# Designing an antibody against YdgT

A tyrosine on a helix of YdgT, a transcription modulator from Enterobacteriaceae, lies against two heavy-chain loops of the antibody Fv studied here. All structures and binding effects below are computed predictions, not measurements.

Target sequence: MTVLDYLLKFRKVSSLDNLEKLYDHLNYSLTNTEELINMYRAADHRRAELVSGGRLYDVGQVPKSVWRFVQ

Starting design: VH: EVQLVESGGSVVQPGRALRLSCAASGITVSKVQMYWVRQAPGKGLEWLGVILIPGNITYYADSVKGRFTISRDNSKNTLYLQMNSLRIEDTAVYYCAKDSSYTLIPLGELDVWGQGTTVTVSS VL: QSVLTQPRSVSGSPGQSVTISCTGTSSDVGRYNDVSWYQQHPGKAPKFMIYDDSERASGVPDRFSGSKSGNTASLIISGLQAEDEADYYCSSIDSNDRLVFGGGTQLTVL

Backbone model:
């Protein structure tokens, strides 16, 4: 699955709590390093969207200033 | 404030093993990306590897891949560098450093460094 | 693996300005990669100075600045002081998520 494929999965949830639950599930179940890295990029992206009031960004288009708010 | 303190550097013979430690305070090592970087005498900085926040993903420089292993012990808030099959060219000051971000994928911005620990490999 | 090329040395007089360049091969510096800069005095650990090409780290004097154009990043040091005599390294993450350092530049203040 691509970064976008994982991002679309994460976009089905609207809270950080539910995002972390889905992330925890995927992090436990995935074993392929390429899949894990794609999933991590998507999780970071979705965290950035949620801390930006739910604004959606295209892959690669999260503003640099938003990353300081991702925890 | 965040502090990193390396230890375990010593003088060892070629072919031997050595483990370096990086004790952290002011942060939780399982929540940030952590790096090892070395500097041979009179030479520049050389990235050795990184351990990502999800604990089993590590990347290594080709010069050390297969010989060095990065790990961490979360209960001791400590990062490790296991160095096997040491060579004379591994003689360097070894630094640990942290990524500035809390993202799962690092930004490559090493905002806090330890003071270094010296490894000398000689016969 | 990507290479970041820096001049071996630069020099300047107190009160003057110097520029230290950092050039990536191909698009690595210009394509993905914000450049960071580190200062290292002899026998000391590197100090984080500049990130995101031009942002100063906490506590860094405003006479240090950074810029990037195309594949070349620049560290500019104005109002040179004797304490600025040090080695300077650029860094970036390459397209394979590996950290790359430049070869380092020795700054001498004459």
């Amino acid at each position: 699955m691509t970064v976008l494929d994982y991002l679309l999965k994460f976009r089905k949830v609207s809270s950080l709590d539910n995002l972390e639950k889905l992330y925890d599930h995927l992090n436990y179940s995935l074993t392929n390093t390429e899949e894990l890295i794609n999933m991590y990029r998507a999780a970071d992206h979705r965290r950035a969207e949620l801390v930006s009031g739910g604004r959606l960004y295209d892959v690669g288009q999260v503003p640099k200033s938003v990353w300081r708010f991702v925890q | 404030e965040v502090q990193l303190v390396e230890s375990g550097g010593s003088v060892v013979q070629p072919g031997r093993a050595l483990r370096l430690s990086c004790a952290a305070s002011g942060i939780t090592v399982s929540k940030v990306q952590m790096y090892w970087v070395r500097q041979a005498p009179g030479k520049g900085l050389e990235w050795l590897g990184v351990i990502l926040i999800p604990g089993n993903i590590t990347y290594y420089a080709d010069s050390v891949k297969g010989r060095f292993t990065i790990s961490r012990d979360n209960s001791k808030n400590t990062l490790y560098l296991q160095m096997n099959s040491l060579r004379i060219e591994d003689t360097a000051v070894y630094y640990c450093a942290k990524d500035s971000s809390y993202t799962l994928i690092p930004l490559g911005e090493l905002d806090v460094w330890g003071q270094g620990t010296t490894v000398t490999v000689s016969s | 693996q990507s290479v970041l090329t820096q001049p071996r040395s630069v020099s300047g007089s107190p009160g003057q300005s110097v520029t230290i360049s950092c050039t990536g091969t191909s698009s690595d510096v210009g394509r993905y990669n914000d450049v960071s800069w580190y200062q290292q005095h002899p026998g000391k650990a590197p100090k984080f100075m500049i990130y995101d090409d031009s942002e100063r780290a906490s506590g860094v004097p405003d006479r240090f600045s950074g810029s990037k154009s195309g594949n070349t990043a620049s560290l500019i040091i104005s109002g040179l002081q004797a304490e600025d005599e040090a080695d300077y390294y650029c860094s970036s993450i390459d397209s394979n998520d590996r950290l790359v350092f430049g070869g380092g530049t020795q700054l001498t203040v004459l």

H: and L: mark the antibody's heavy and light chains, and unprefixed residues belong to the target. Numbering is sequential along each chain. Each mutant is made from, and compared with, the running best, which is initially the starting design.

## CDR-H3 and the light-chain loops

Is the mutant with H:L104A and H:I105L predicted to be worse at binding than the running best?

Prediction: Yes, far worse. In the starting design, H:L104 of CDR-H3 nestles among Y23, Y40, D44 and R47, while H:I105 lies against I37, Y40 and R41. Both hydrogen-bond to D44 through their backbones. The mutant has no reliable modelled position on the target. Alanine gives up most of leucine's nonpolar surface, but this pair alone cannot show which replacement is responsible.

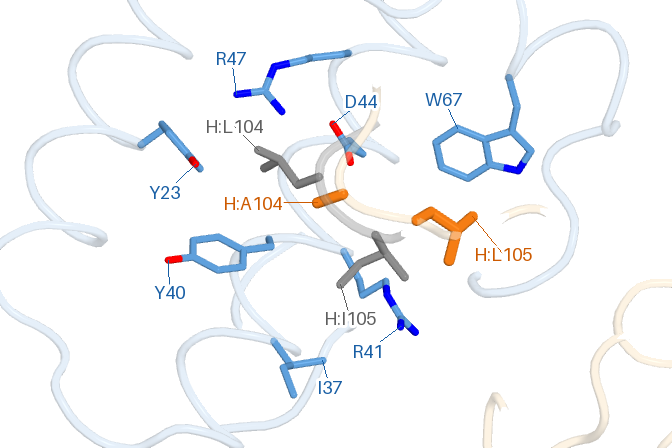
H:L104A and H:I105L near Y23, Y40, R41 and D44, with old side chains in gray, new ones in orange and target residues in blue. Here and below, any dashes link polar atoms that lie close in one sampled model; only those that persist from model to model count as bonds in the text.

Does L:D34M improve predicted binding, or is it a liability?

Prediction: Neither; it is about neutral. The CDR-L1 aspartate touches K64 and forms a salt bridge with it. Methionine keeps the contact without the charge, and H:L107 gains contact with W67. The salt bridge seems dispensable, or its loss is offset. The running best is unchanged.

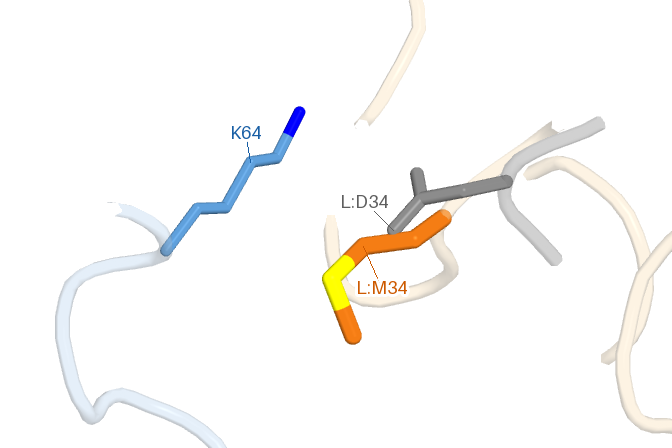
L:D34M beside K64.

Evaluate L:D97Q in the model: better binder, worse binder, or equivalent?

Prediction: Better binder. The CDR-L3 aspartate forms a salt bridge with R41, whereas glutamine only grazes I37 and R41. These contacts do not explain the gain, although a neutral amide may be cheaper than a carboxylate to shield from water. L:D97Q joins the running best.

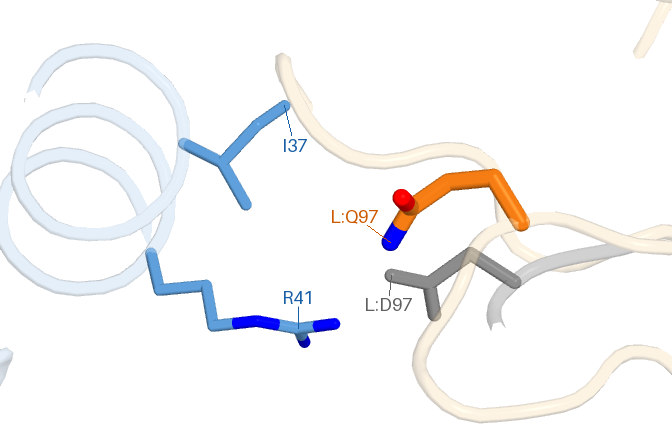
L:D97Q with I37 and R41.

## The middle of CDR-H3

Is the H:L104T mutant expected to bind less well than the running best?

Prediction: Yes, far less well. Leucine's contacts with Y23, Y40, D44 and R47 give way to a complex that cannot be modelled with confidence. Threonine is shorter, more polar and branched next to the backbone, so it probably cannot fill the space beside the tyrosine rings. It is not kept.

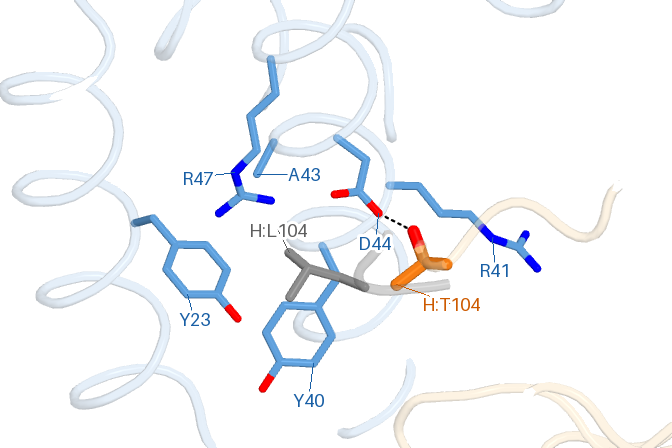
H:L104T among Y23, Y40, D44 and R47.

Is the mutant with H:L104D and L:Q97E predicted to be a worse binder than the running best?

Prediction: Yes, much worse, with no dependable binding geometry. Aspartate would put a negative charge beside D44, where leucine offers a nonpolar surface. Glutamate restores a charge where glutamine brushes I37 and R41. The threonine result makes H:104 the likelier cause, but the effects are not separated, and both replacements are dropped.

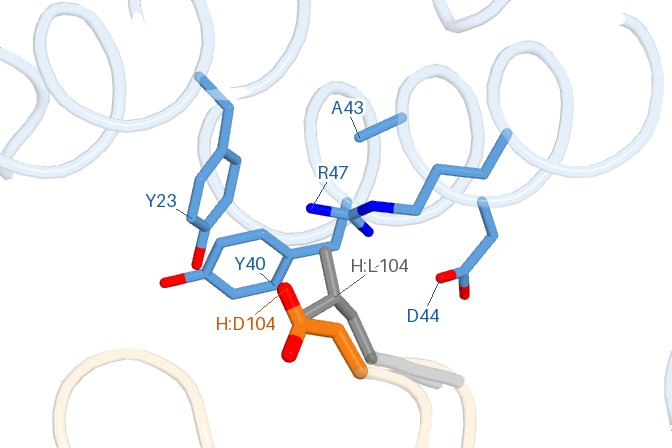
H:L104D laid onto the earlier design's pose, with Y23, Y40, D44 and R47.

Does H:L104F help predicted binding, or hurt it?

Prediction: It hurts. Phenylalanine preserves leucine's contacts and the backbone hydrogen bond to D44, and also reaches A43. The contacts therefore do not account for the loss; a broad, rigid ring may simply fit less comfortably. Leucine stays.

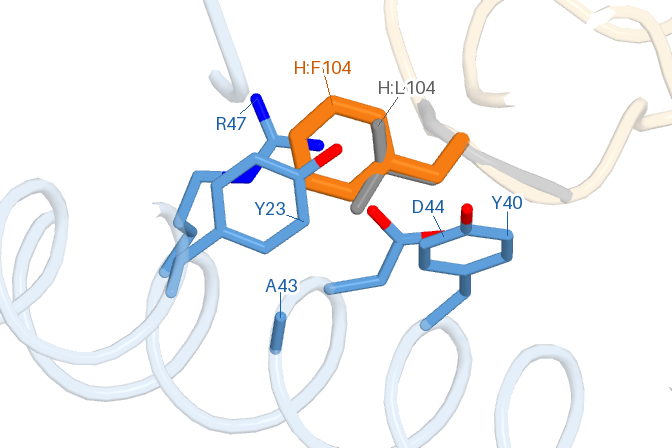
H:L104F among Y23, Y40, A43, D44 and R47.

Evaluate H:T103N with L:D34W: is the predicted binder better, worse, or equivalent?

Prediction: Far worse. H:T103 sits against D44, W67 and V70, and L:D34 pairs with K64, but the mutant finds no convincing placement. Asparagine lacks threonine's methyl group, while tryptophan swaps a small acid for a bulky ring. Either could be to blame, and neither is kept.

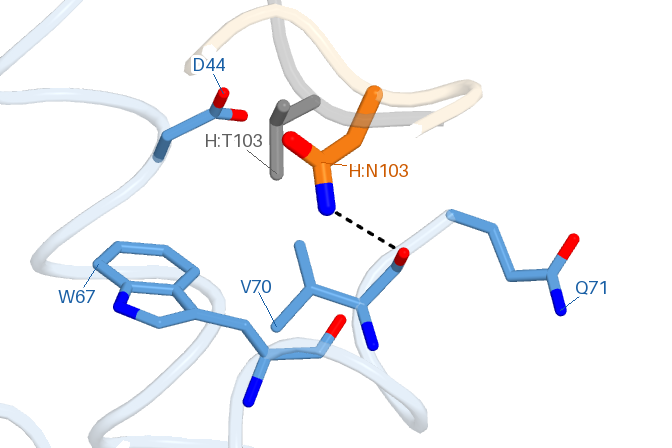
H:T103N with D44, W67, V70 and Q71.

Is the H:I105L mutant expected to bind less well than the running best?

Prediction: No, about as well. Like isoleucine, leucine contacts I37, Y40 and R41 and keeps the backbone hydrogen bond to D44, though H:I57 loses touch with Y40. This position apparently accepts either branching pattern, which points to H:L104A as the damaging replacement in the first mutant. The running best retains isoleucine.

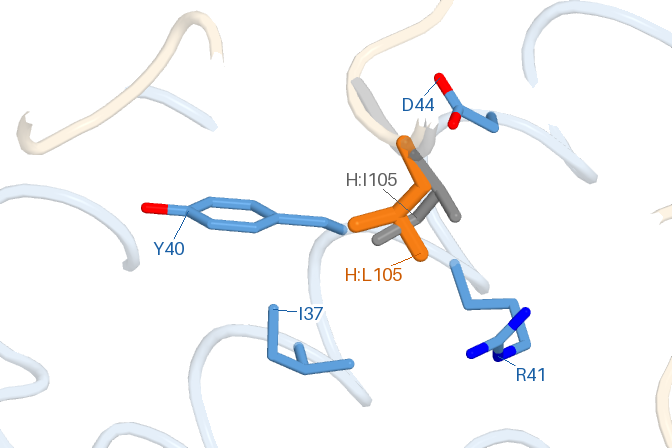
H:I105L against I37, Y40, R41 and D44.

Is the H:T103S mutant predicted to be worse at binding than the running best?

Prediction: Yes, far worse. Threonine's contacts with D44, W67 and V70 give way to an uncertain docking. Serine retains the hydroxyl and lacks only a methyl group, so that branch probably fills space beside W67 and V70 or steadies the loop. The same loss could contribute to the asparagine result. Threonine stays.

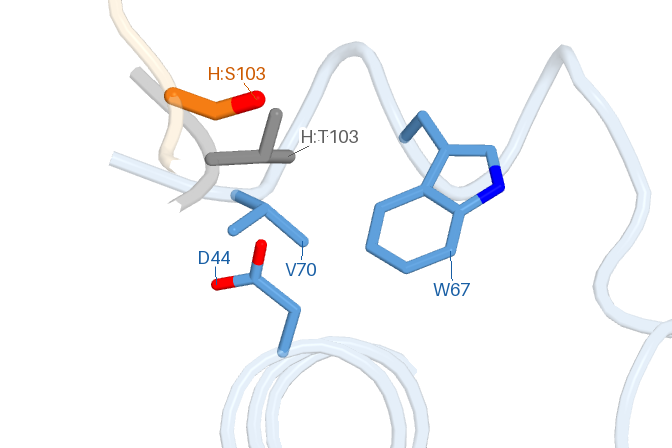
H:T103S with D44, W67 and V70.

## Loops around Y40

Does H:P54M with L:D53E improve predicted binding, or is the pair a liability?

Prediction: It improves binding. In CDR-H2, methionine takes over proline's contact with Y40. In CDR-L2, the aspartate's salt bridge to K64 disappears, and glutamate makes no lasting target contact.

Elsewhere, H:E109 gains a salt bridge to K64 and H:L107 meets W67. L:D34 loses its salt bridge to K64, and H:I57 leaves L36 and Y40. Flexible methionine may suit the tyrosine ring, or the rearranged charges may help, but neither replacement can be credited alone. Both join L:D97Q in the running best.

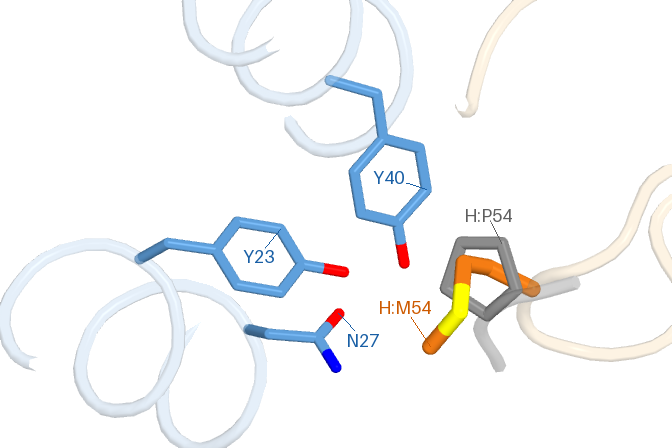
H:P54M with Y23, N27 and Y40.

Evaluate H:L104F on this new background: is the predicted binder better, worse, or equivalent?

Prediction: Far worse. Leucine now contacts Y23, Y40 and D44 and retains its backbone hydrogen bond. Phenylalanine, which previously kept its place at the interface, yields no trustworthy complex here. The adjusted interface may leave less room for a ring. Leucine stays.

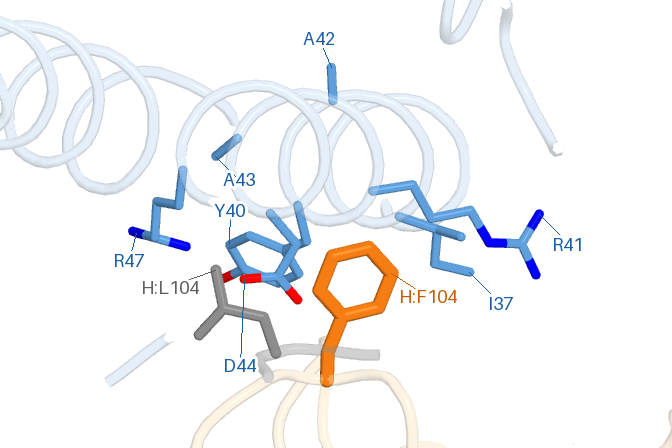
H:L104F near Y40, A43, D44 and R47.

Is the mutant with H:Y102H and H:L104R expected to bind less well than the running best?

Prediction: Yes, far less well, and its position is unresolved. Histidine shrinks the CDR-H3 ring that rests against Q71. Arginine could in principle pair with D44, but it brings a long, charged side chain into leucine's place near R47. Earlier results cast suspicion on arginine without clearing histidine. Neither is kept.

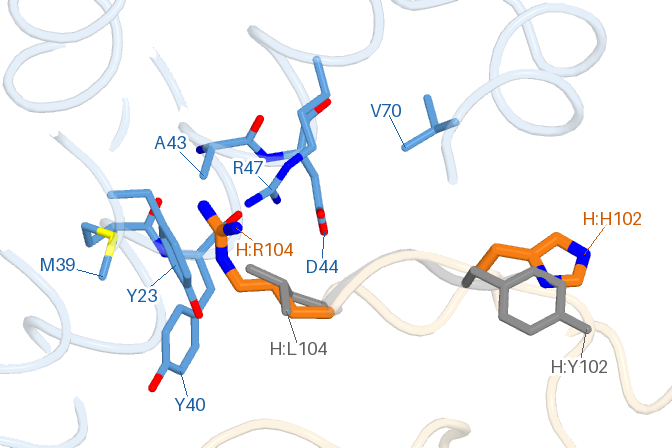
H:L104R and H:Y102H laid onto the earlier design's pose, with Y23, Y40, D44, R47 and V70.

## Toward the target's C-terminus

Is the L:D34S mutant predicted to be worse at binding than the running best?

Prediction: Yes, it is worse. Aspartate still touches K64, now without a salt bridge, whereas serine makes no consistent target contact. Since methionine kept that contact and was neutral on an earlier background, reach may matter more than charge here. Aspartate stays.

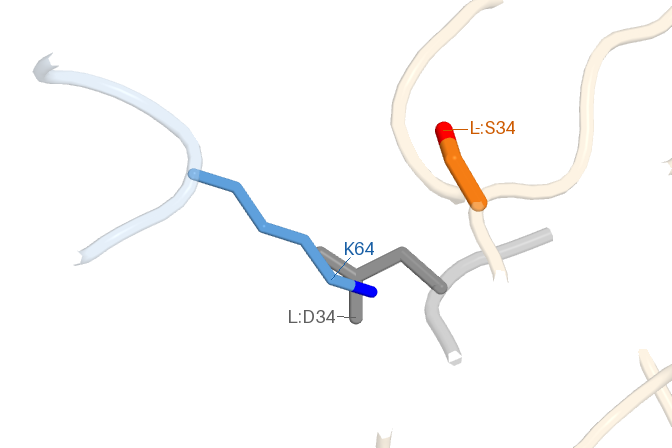
L:D34S near K64.

Does H:T103V with H:L104M help predicted binding, or hurt it?

Prediction: It hurts greatly. No credible complex emerges to replace threonine's contacts with D44, W67 and V70 or leucine's with Y23, Y40 and D44. Both replacements look mild: valine exchanges a hydroxyl for a methyl, and methionine is nonpolar but unbranched. The hydroxyl, leucine's shape or both may matter. The pair is dropped.

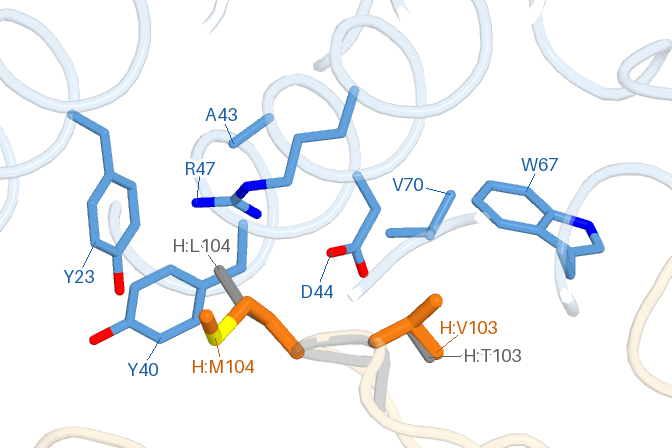
H:T103V and H:L104M with Y23, Y40, D44, W67 and V70.

Evaluate H:Y102D with L:Y51E: is the predicted binder better, worse, or equivalent?

Prediction: Far worse. H:Y102 contacts Q71, while the framework residue L:Y51 lies against R68 and makes a backbone hydrogen bond with K64. With acids at both positions, the model cannot place the antibody reliably. Glutamate might seem suited to K64 and R68, but any attraction apparently fails to offset the loss of the rings. The effects are not separated, and both tyrosines stay.

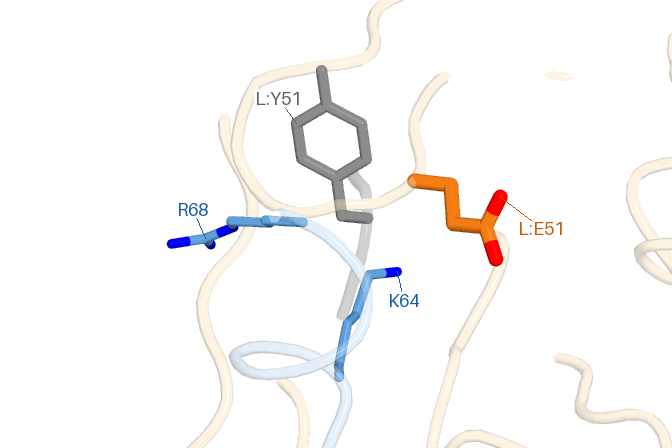
L:Y51E beside K64 and R68.

## The complete interface

The overall best design carries H:P54M, L:D53E and L:D97Q. It is predicted to bind far better than the starting design, and its interface is modelled with confidence.

Final design: VH: EVQLVESGGSVVQPGRALRLSCAASGITVSKVQMYWVRQAPGKGLEWLGVILIMGNITYYADSVKGRFTISRDNSKNTLYLQMNSLRIEDTAVYYCAKDSSYTLIPLGELDVWGQGTTVTVSS VL: QSVLTQPRSVSGSPGQSVTISCTGTSSDVGRYNDVSWYQQHPGKAPKFMIYDESERASGVPDRFSGSKSGNTASLIISGLQAEDEADYYCSSIDSNQRLVFGGGTQLTVL

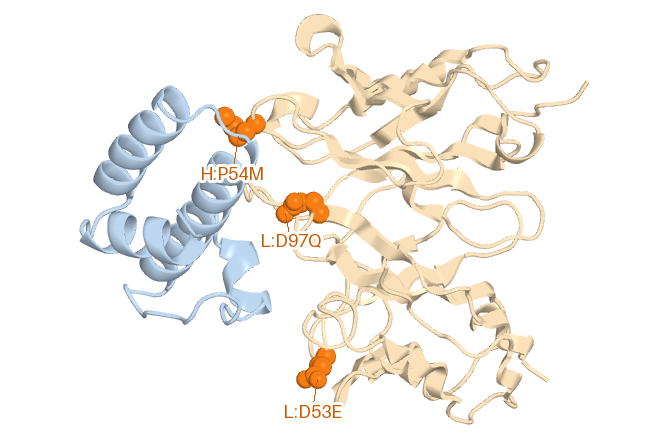
The final complex, with the target in pale blue, the binder in pale orange and the side chains that differ from the start as orange spheres.

The predictions favor a closely fitted CDR-H3 at the centre of this site. That means leucine at H:104 against Y23, Y40 and D44, and threonine at H:103 against D44, W67 and V70. Either isoleucine or leucine serves at H:105. The backbones of H:104 and H:105 hydrogen-bond to D44, and nonpolar H:L107 meets W67.

Around this core, the predictions favor glutamine over aspartate at L:97, the H:M54 and L:E53 combination, and a side chain at L:34 long enough to reach K64. In the final model, H:E109 pairs with K64 and R68, and L:E55 with R68, although neither position is varied. The tyrosines at H:102 and L:51 are prudent to keep, though they are only tested in paired replacements.

The predictions disfavor serine at H:103 or L:34 and threonine or phenylalanine at H:104. Alanine, methionine and charged residues at H:104 are also suspect, on evidence from pairs. An extra contact or a salt bridge does not by itself promise stronger predicted binding to this target.